Mutating a minibinder against a PD-(D/E)XK nuclease family transposase

The binder covers an exposed strand edge and the neighbouring, largely nonpolar helical face of a PD-(D/E)XK nuclease family transposase from Eubacteriales. All structures and binding effects here are computed rather than measured, and may be mistaken.

Target sequence: MRIKKNSQRYHTKFRLLELEESIELTDAIEIHFIKLPKLTKEMANLRNPLDRWTMFLKGWDDMKLMERLSEEDPAIAQARQALEEMAADPKAKEIYEQRLKAIMDKSSDLYEAELKGELKDKLEAARNALKKGFSLEDIAEITGLPLETVQKLNVKLSK

Starting binder: QYFVLEAFNPKTGRLTFIVVEVDDDDKKKDKEKRLLMRAAGRFLSSSSLPDSSSSSSIFEIRVID

In silico complex, binder last:
């Protein structure tokens, strides 16, 4: 793949053009490039939301910077918390699964019917994803189902 | 190395492909970069992109390999 123009900016935006007259084909499709190597700490303006998100994506091990980003942008604070939960603790995933099981074991007709509906929807989504060839690990992560459950579904569909 | 985020705005029907070029890191950082992209995709709002239309727009963002 060859990119004919090399901008000095880290963020560039492109649309589709008819080549002879430079007529914009549509305003419904855009391609953005965000080039992390081109944004340095010295260049970044943390009042700019895109600069903040770009610095977050660089994943620098600078705790003062990451605290500053979280103070400036509540959405970045939420993303950092979610990242820590996803990356650091398989037990947090297990606790969620145990809590769901405990709720389903409780005696409440309406509450149990709502939970059963959610589980049925997750199982059906997992079946559809298996038919489309998605990986077992990705299906379990997306649906929130235990990997063993997704494996059992895959065996049944292979029959 | 590139990550591609697909951002769809259901109010306008606009589809934006965001190609994020990262440094060439060792293989141990690839998993961390993917998690960073997923975390960003969940909380990146339309207000963070200069070409966003109305406030509170809901983006459907996916990381594409």
């Amino acid at each position: 793949m060859r990119i004919k123009k090399n901008s000095q900016r880290y963020h560039t935006k492109f649309r589709l053009l008819e080549l002879e007259e430079s007529i914009e084909l549509t305003d419904a499709i855009e391609i953005h490039f965000i080039k992390l190597p081109k944004l340095t700490k010295e260049m970044a303006n943390l009042r700019n939301p895109l600069d903040r998100w770009t610095m977050f994506l660089k994943g620098w091990d600078d705790m003062k910077l990451m605290e500053r980003l979280s103070e400036e942008d509540p959405a970045i604070a939420q993303a950092r918390q979610a990242l820590e939960e996803m990356a650091a603790d398989p037990k947090a995933k297990e606790i969620y699964e145990q809590r769901l099981k405990a709720i389903m074991d409780k005696s409440s007709d309406l509450y149990e019917a709502e939970l059963k509906g959610e589980l049925k929807d997750k199982l059906e989504a997992a079946r559809n994803a298996l038919k489309k060839g998605f990986s077992l690990e990705d299906i379990a992560e997306i649906t929130g189902l235990p990997l063993e459950t997704v494996q059992k579904l895959n065996v049944k569909l292979s029959k | 190395q590139y990550f591609v985020l697909e951002a769809f705005n259901p109010k306008t029907g606009r589809l934006t492909f965001i190609v994020v070029e990262v440094d060439d890191d060792d293989k141990k950082k690839d998993k961390e970069k993917r998690l960073l992209m997923r975390a960003a995709g969940r909380f990146l709002s339309s207000s963070s992109l200069p070409d966003s239309s109305s406030s509170s727009s809901i983006f459907e963002i996916r990381v594409i390999d």

The binder's second strand pairs with target residues 28–36, while its helix lies against target Trp53, Phe56, Leu57, Ala79 and Leu83. Every mutation is in the binder. Each variant is compared with the working design, the best so far, which changes only where stated.

1. Q: What does Leu36→Phe/Phe43→Trp do? In the binder's helix, Leu36 touches target Phe56 and Leu83, and Phe43 touches target Trp53, Ala75, Gln78 and Ala79. A: The variant ranks worse. Phe36 adds target Leu57 and Trp60, and Trp43 trades target Ala75 for Ala82. Binder Ala40 loses target Trp53, so the bulkier pair may unsettle the helix.

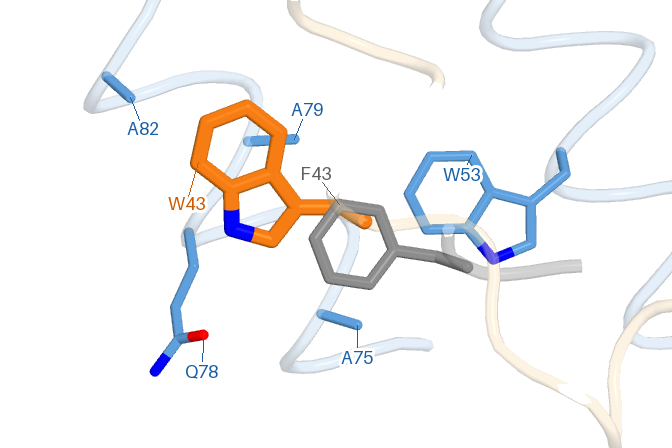
Phe43→Trp beside target Trp53, Gln78 and Ala79, with the old side chain gray, the new one orange and target residues blue. In every panel, a dashed line is a polar contact in that particular model; some don't hold up in repeat predictions, and the text doesn't count them.

2. Q: Loop residue Lys28 has no steady partner, and helical Leu44 rests on target Trp53. How does Lys28→Arg/Leu44→Gly fare? A: It is a better predicted binder and becomes the working design. The pose shifts, Arg28 hydrogen-bonds to the backbone of target Leu57 and Lys58, and Gly44 only grazes target Trp53. Arginine's multiple hydrogen-bond donors may anchor the loop, though either mutation could contribute.

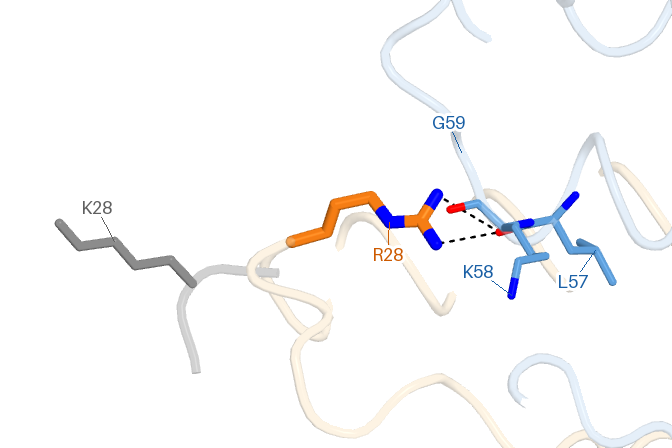
Lys28→Arg near target Leu57, Lys58 and Gly59, with the old binder overlaid on the new pose.

3. Q: What about Asp23→Pro/Ser45→Val? Loop residue Asp23 touches target Pro37 and forms a salt bridge with target Lys58; helical Ser45 has no lasting contact. A: Predicted binding is about unchanged. Pro23 keeps target Pro37 but loses the salt bridge, while Val45 reaches target Trp53. Loss and gain may cancel.

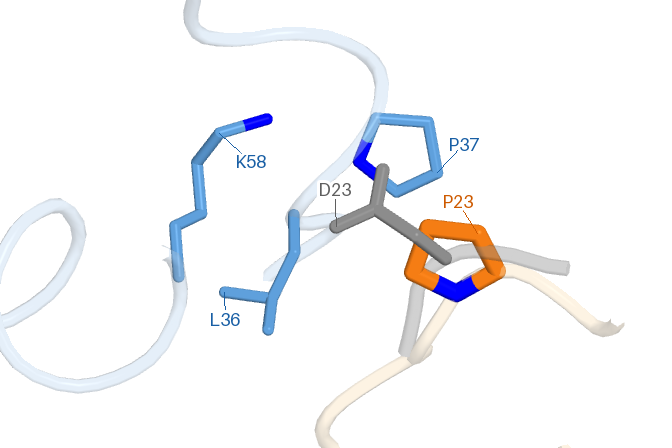
Asp23→Pro near target Leu36, Pro37 and Lys58.

4. Q: Phe17 pairs through its backbone with target Glu30 and His32, and Phe43 lies among target Trp53, Ala75, Gln78, Ala79 and Ala82. What follows from Phe17→Arg/Phe43→Lys? A: The variant ranks far worse, and its placement is too uncertain to read contacts from. A charge in the mostly nonpolar site around binder position 43 is a plausible cause, but Arg17 may share the blame.

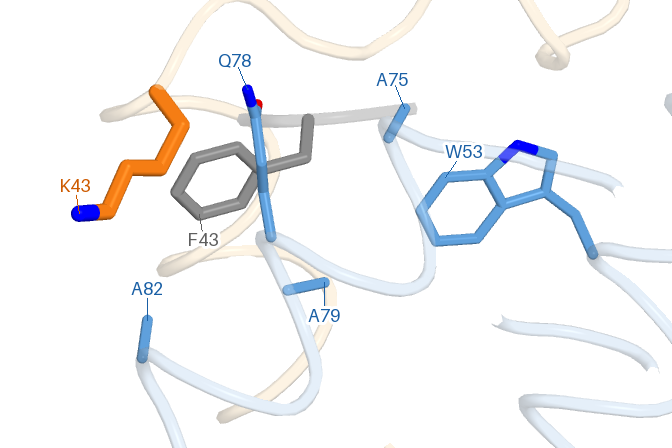
Phe43→Lys near target Trp53, Ala79 and Ala82, with the variant overlaid on the earlier pose.

5. Q: How does Val19→Ile/Leu35→Arg compare? Strand residue Val19 pairs with target His32 and Ile34 and touches Phe33; helical Leu35 brushes target Leu83 and Met86. A: It is a far poorer predicted binder. Ile19 keeps the same contacts, but Arg35 sits near target Lys93. Repulsion may drive the accompanying shift in pose, in which binder Arg28 loses its hydrogen bonds.

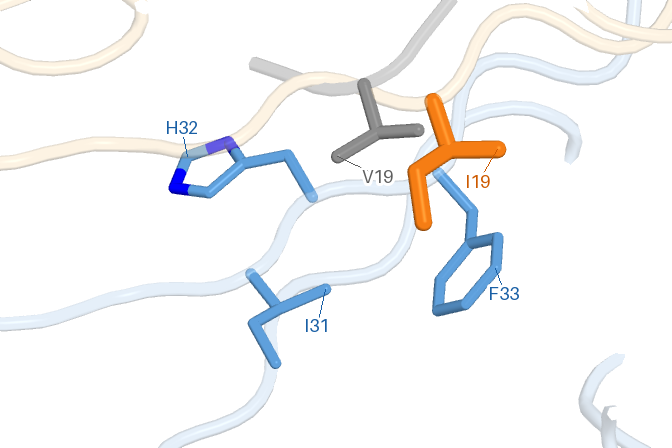
Val19→Ile beside target Ile31, His32 and Phe33.

6. Q: Arg28 bonds to the backbone of target Leu57 and Lys58, and loop residue Ser47 grazes target Pro49. What does Arg28→Ile/Ser47→Thr do? A: It is predicted to weaken binding greatly. The pose moves, Ile28 finds no steady partner, and Thr47 only skims target Trp53. Isoleucine's side chain cannot donate hydrogen bonds, which likely explains some of the drop.

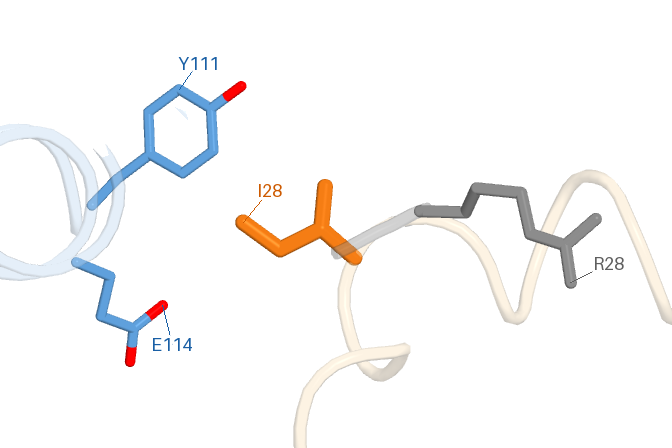
Arg28→Ile with target Tyr111 and Glu114, the old binder overlaid on the new pose.

7. Q: What happens along the strand with Leu15→Phe/Phe17→Tyr? Leu15 pairs with target Ala28 and Glu30, and Phe17 with target Glu30 and His32. A: The ranking stays about level. Both keep their pairing despite a shifted pose, and Tyr17 adds target Ile29. These bonds run between backbones, which probably leaves some freedom in the side chains.

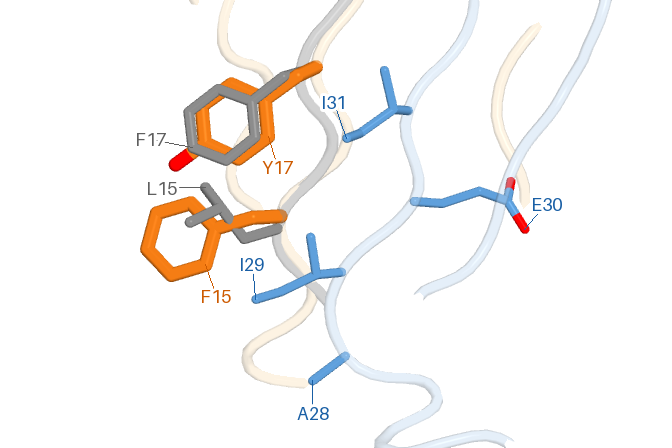
Leu15→Phe/Phe17→Tyr along target Ala28 to Ile31, with the old binder overlaid on the new pose.

8. Q: Strand residue Gly13 lightly touches target Ala28, while Arg28 holds the backbone of target Leu57 and Lys58. How does Gly13→Glu/Arg28→His fare? A: It ranks worse. Glu13 gains nothing, His28 has no steady contact, and binder Glu21 and Asp23 leave target Pro37. Histidine may be too short to replace arginine.

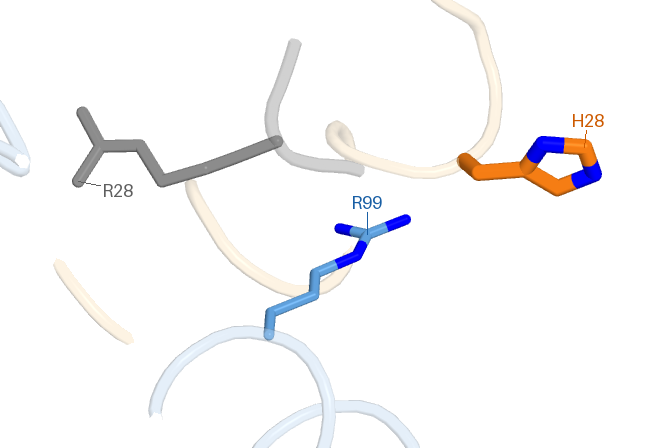
Arg28→His with target Arg99, the old binder overlaid on the new pose.

9. Q: What does Phe17→Arg/Arg38→Val change? Phe17 pairs with target Glu30 and His32; helical Arg38 has no stable partner. A: The variant is a poorer predicted binder. Arg17 keeps the pairing, and Val38 meets target Trp53, Phe56 and Leu57. However, the pose shifts, binder Arg28 loses its bonds and binder Leu36 leaves target Phe56, perhaps outweighing the new packing.

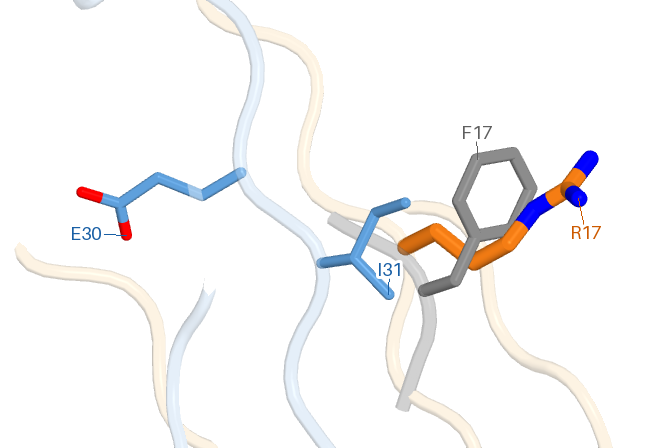
Phe17→Arg beside target Glu30 and Ile31, with the old binder overlaid on the new pose.

10. Q: Phe43 contacts target Trp53, Ala75, Gln78, Ala79 and Ala82, while loop residue Leu49 has no regular contact. What comes of Phe43→Tyr/Leu49→Phe? A: The pair is predicted to strengthen binding, and this variant becomes the working design. In a shifted pose, Tyr43 keeps all those partners but Trp53, and Phe49 settles against target Ile34, Leu50 and Trp53. Binder Asp51 gains a salt bridge to target Lys13. The new ring plausibly fills a nonpolar gap between target strand and helix, though neither mutation is tested alone.

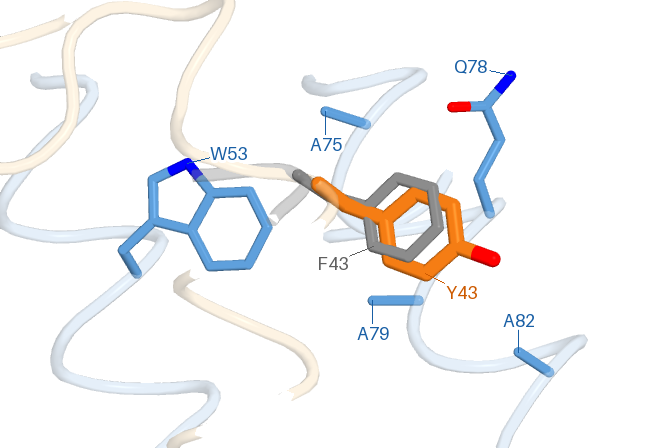
Phe43→Tyr near target Trp53, Gln78 and Ala79, with the old binder overlaid on the new pose.

11. Q: How does Pro10→Met/Tyr43→Leu compare? Loop residue Pro10 has no steady partner; Tyr43 lies on target Ala75, Gln78, Ala79 and Ala82. A: It ranks far worse. Met10 also finds no partner, and Leu43 moves to target Pro49 and Trp53 as the pose changes. The patch it leaves may need a flat ring, though losing proline could also loosen the binder's loop.

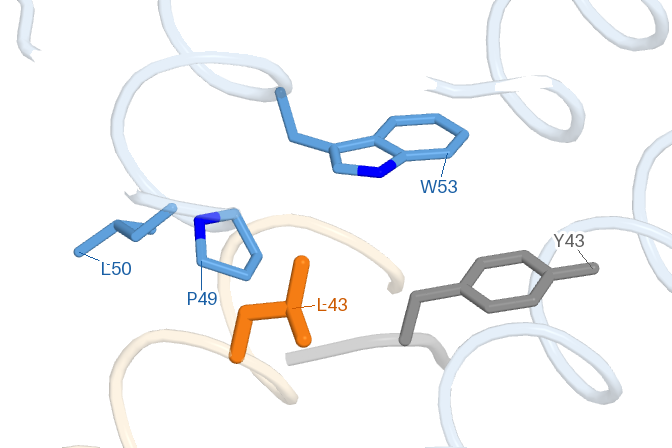
Tyr43→Leu near target Pro49, Leu50 and Trp53, with the old binder overlaid on the new pose.

12. Q: Helical Ala40 touches target Trp53, and Ser47 now hydrogen-bonds to it. What does Ala40→Phe/Ser47→Glu do? A: It is predicted to weaken binding. Phe40 reaches target Ile34, Leu50, Trp53 and Leu57, while Glu47 loses the hydrogen bond. The pose shifts and binder Phe49 leaves target Leu50, so the missing bond or competition between the rings may be responsible.

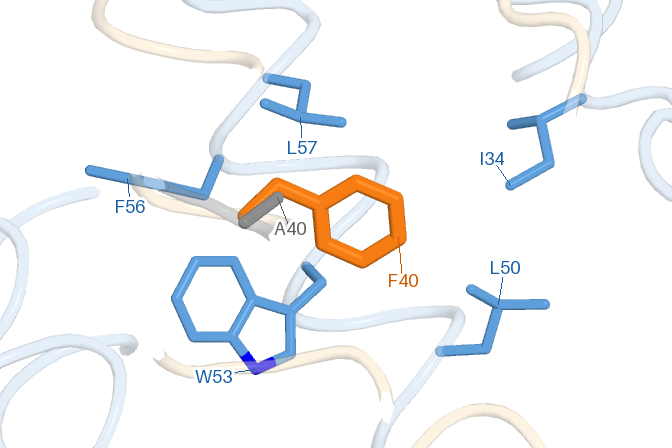
Ala40→Phe among target Ile34, Leu50, Trp53 and Leu57.

13. Q: What about Ile18→Leu/Ala39→Val? Strand residue Ile18 touches target His32 and Ile34, and helical Ala39 touches target Leu83. A: This is a poorer predicted binder. Leu18 keeps both partners and Val39 adds target Ala79, so the contacts offer little explanation. Isoleucine generally suits strands better than leucine, and alanine suits helices better than valine, which may matter.

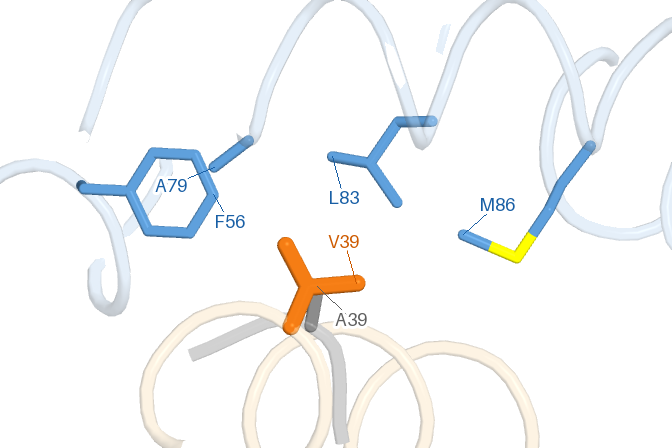
Ala39→Val near target Phe56, Ala79, Leu83 and Met86.

14. Q: Phe17 pairs with target Glu30 and His32, and Leu36 rests on target Phe56 and Leu83. How does Phe17→Tyr/Leu36→Gln fare? A: The variant ranks worse. Tyr17 keeps the pairing, but Gln36 only brushes its neighbours, and binder Arg28 loses its bonds. Since Tyr17 appears tolerated in variant 7, polar glutamine on a nonpolar patch is the likelier cause.

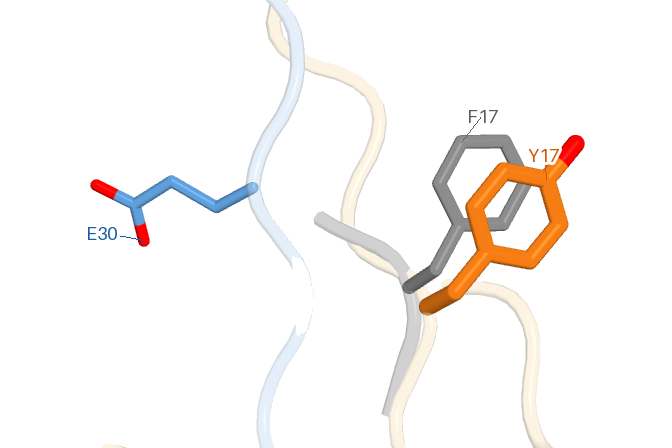
Phe17→Tyr beside target Glu30.

15. Q: What follows from Val22→Phe/Ala40→Phe? Loop residue Val22 skims target Leu36 and Pro37, and Ala40 touches target Trp53. A: Predicted binding stays much the same. Phe22 lies on target Leu36 and Phe40 on target Trp53 and Leu57, while binder Arg14 and Thr16 lose packing against target Glu30. A ring can evidently fit at binder position 40, which casts suspicion on Glu47 in variant 12.

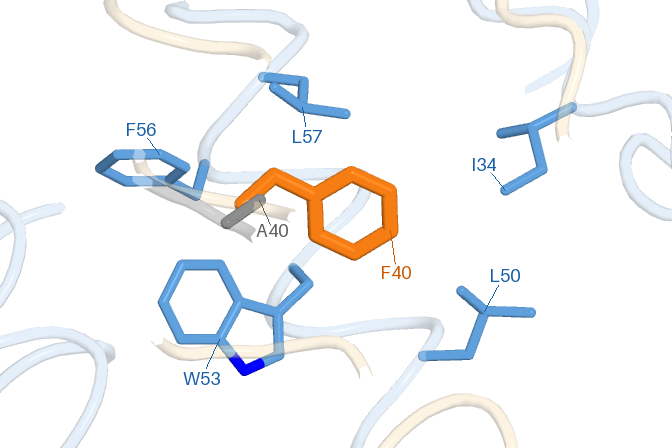
Ala40→Phe near target Trp53, Phe56 and Leu57.

16. Q: Val22 grazes target Leu36 and Pro37, and loop residue Ser48 touches target Pro49. What does Val22→Phe/Ser48→Val do? A: It ranks worse. Phe22 again meets target Leu36, and Val48 moves onto target Trp53. Binder Phe49 loses all three of its partners, suggesting that valine displaces its neighbour.

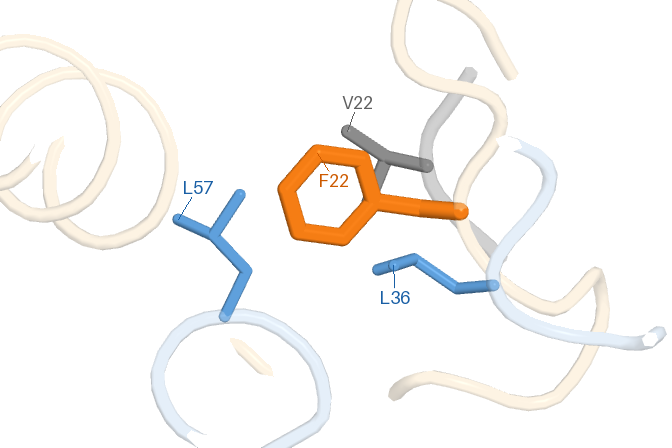
Val22→Phe near target Leu36 and Leu57.

17. Q: How does Arg28→Tyr/Arg42→Tyr compare? Arg28 bonds to the backbone of target Leu57 and Lys58; helical Arg42 brushes target Arg99, Leu100 and Ile103. A: It is a far poorer predicted binder. Tyr28 touches and hydrogen-bonds to target Trp60, and Tyr42 lies against target Leu100 and Ile103. These contacts may not make up for arginine's hold on the backbone, though Tyr42 could also be costly.

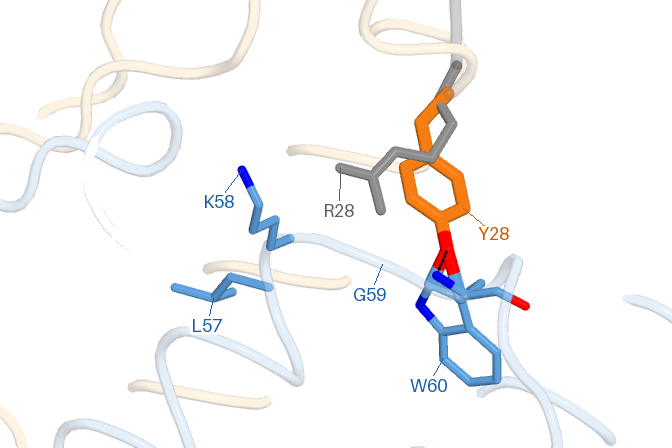
Arg28→Tyr near target Leu57, Lys58, Gly59 and Trp60.

The best design is variant 10, carrying Lys28→Arg/Phe43→Tyr/Leu44→Gly/Leu49→Phe. It ranks far better than the start, and its interface is predicted with confidence.

Final binder: QYFVLEAFNPKTGRLTFIVVEVDDDDKRKDKEKRLLMRAAGRYGSSSSFPDSSSSSSIFEIRVID

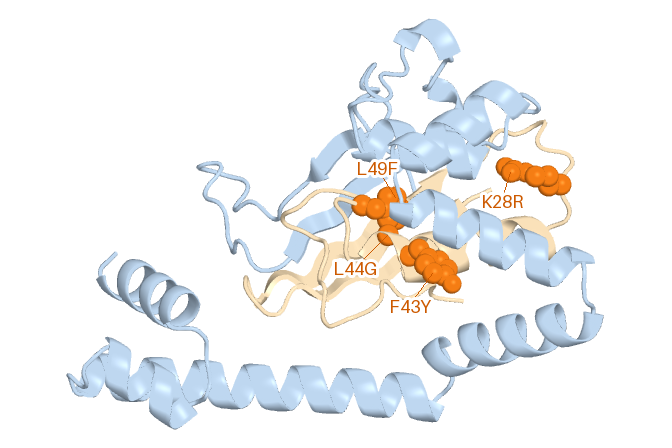
The whole final complex, with the target pale blue, the binder pale orange and side chains that differ from the start as orange spheres.

What does this target want from a binder? The predictions favor a strand whose positions 15, 17, 19 and 21 pair with target residues 28–36, with some side-chain freedom at 15 and 17. On the helical face, they favor leucine at binder 36 against target Phe56 and Leu83, tyrosine or phenylalanine at binder 43 over target Ala75 to Ala82, and phenylalanine at binder 49 against target Ile34, Leu50 and Trp53. They also favor arginine at binder 28, bonding to the backbone of target Leu57 and Lys58, and retaining the serines at binder 47 and 48.

Because mutations come in pairs, these preferences are inferences. The predictions argue against replacing binder Arg28, putting polar or charged side chains on the nonpolar patches, placing positive charge near target Lys93, and adding bulk that dislodges existing contacts.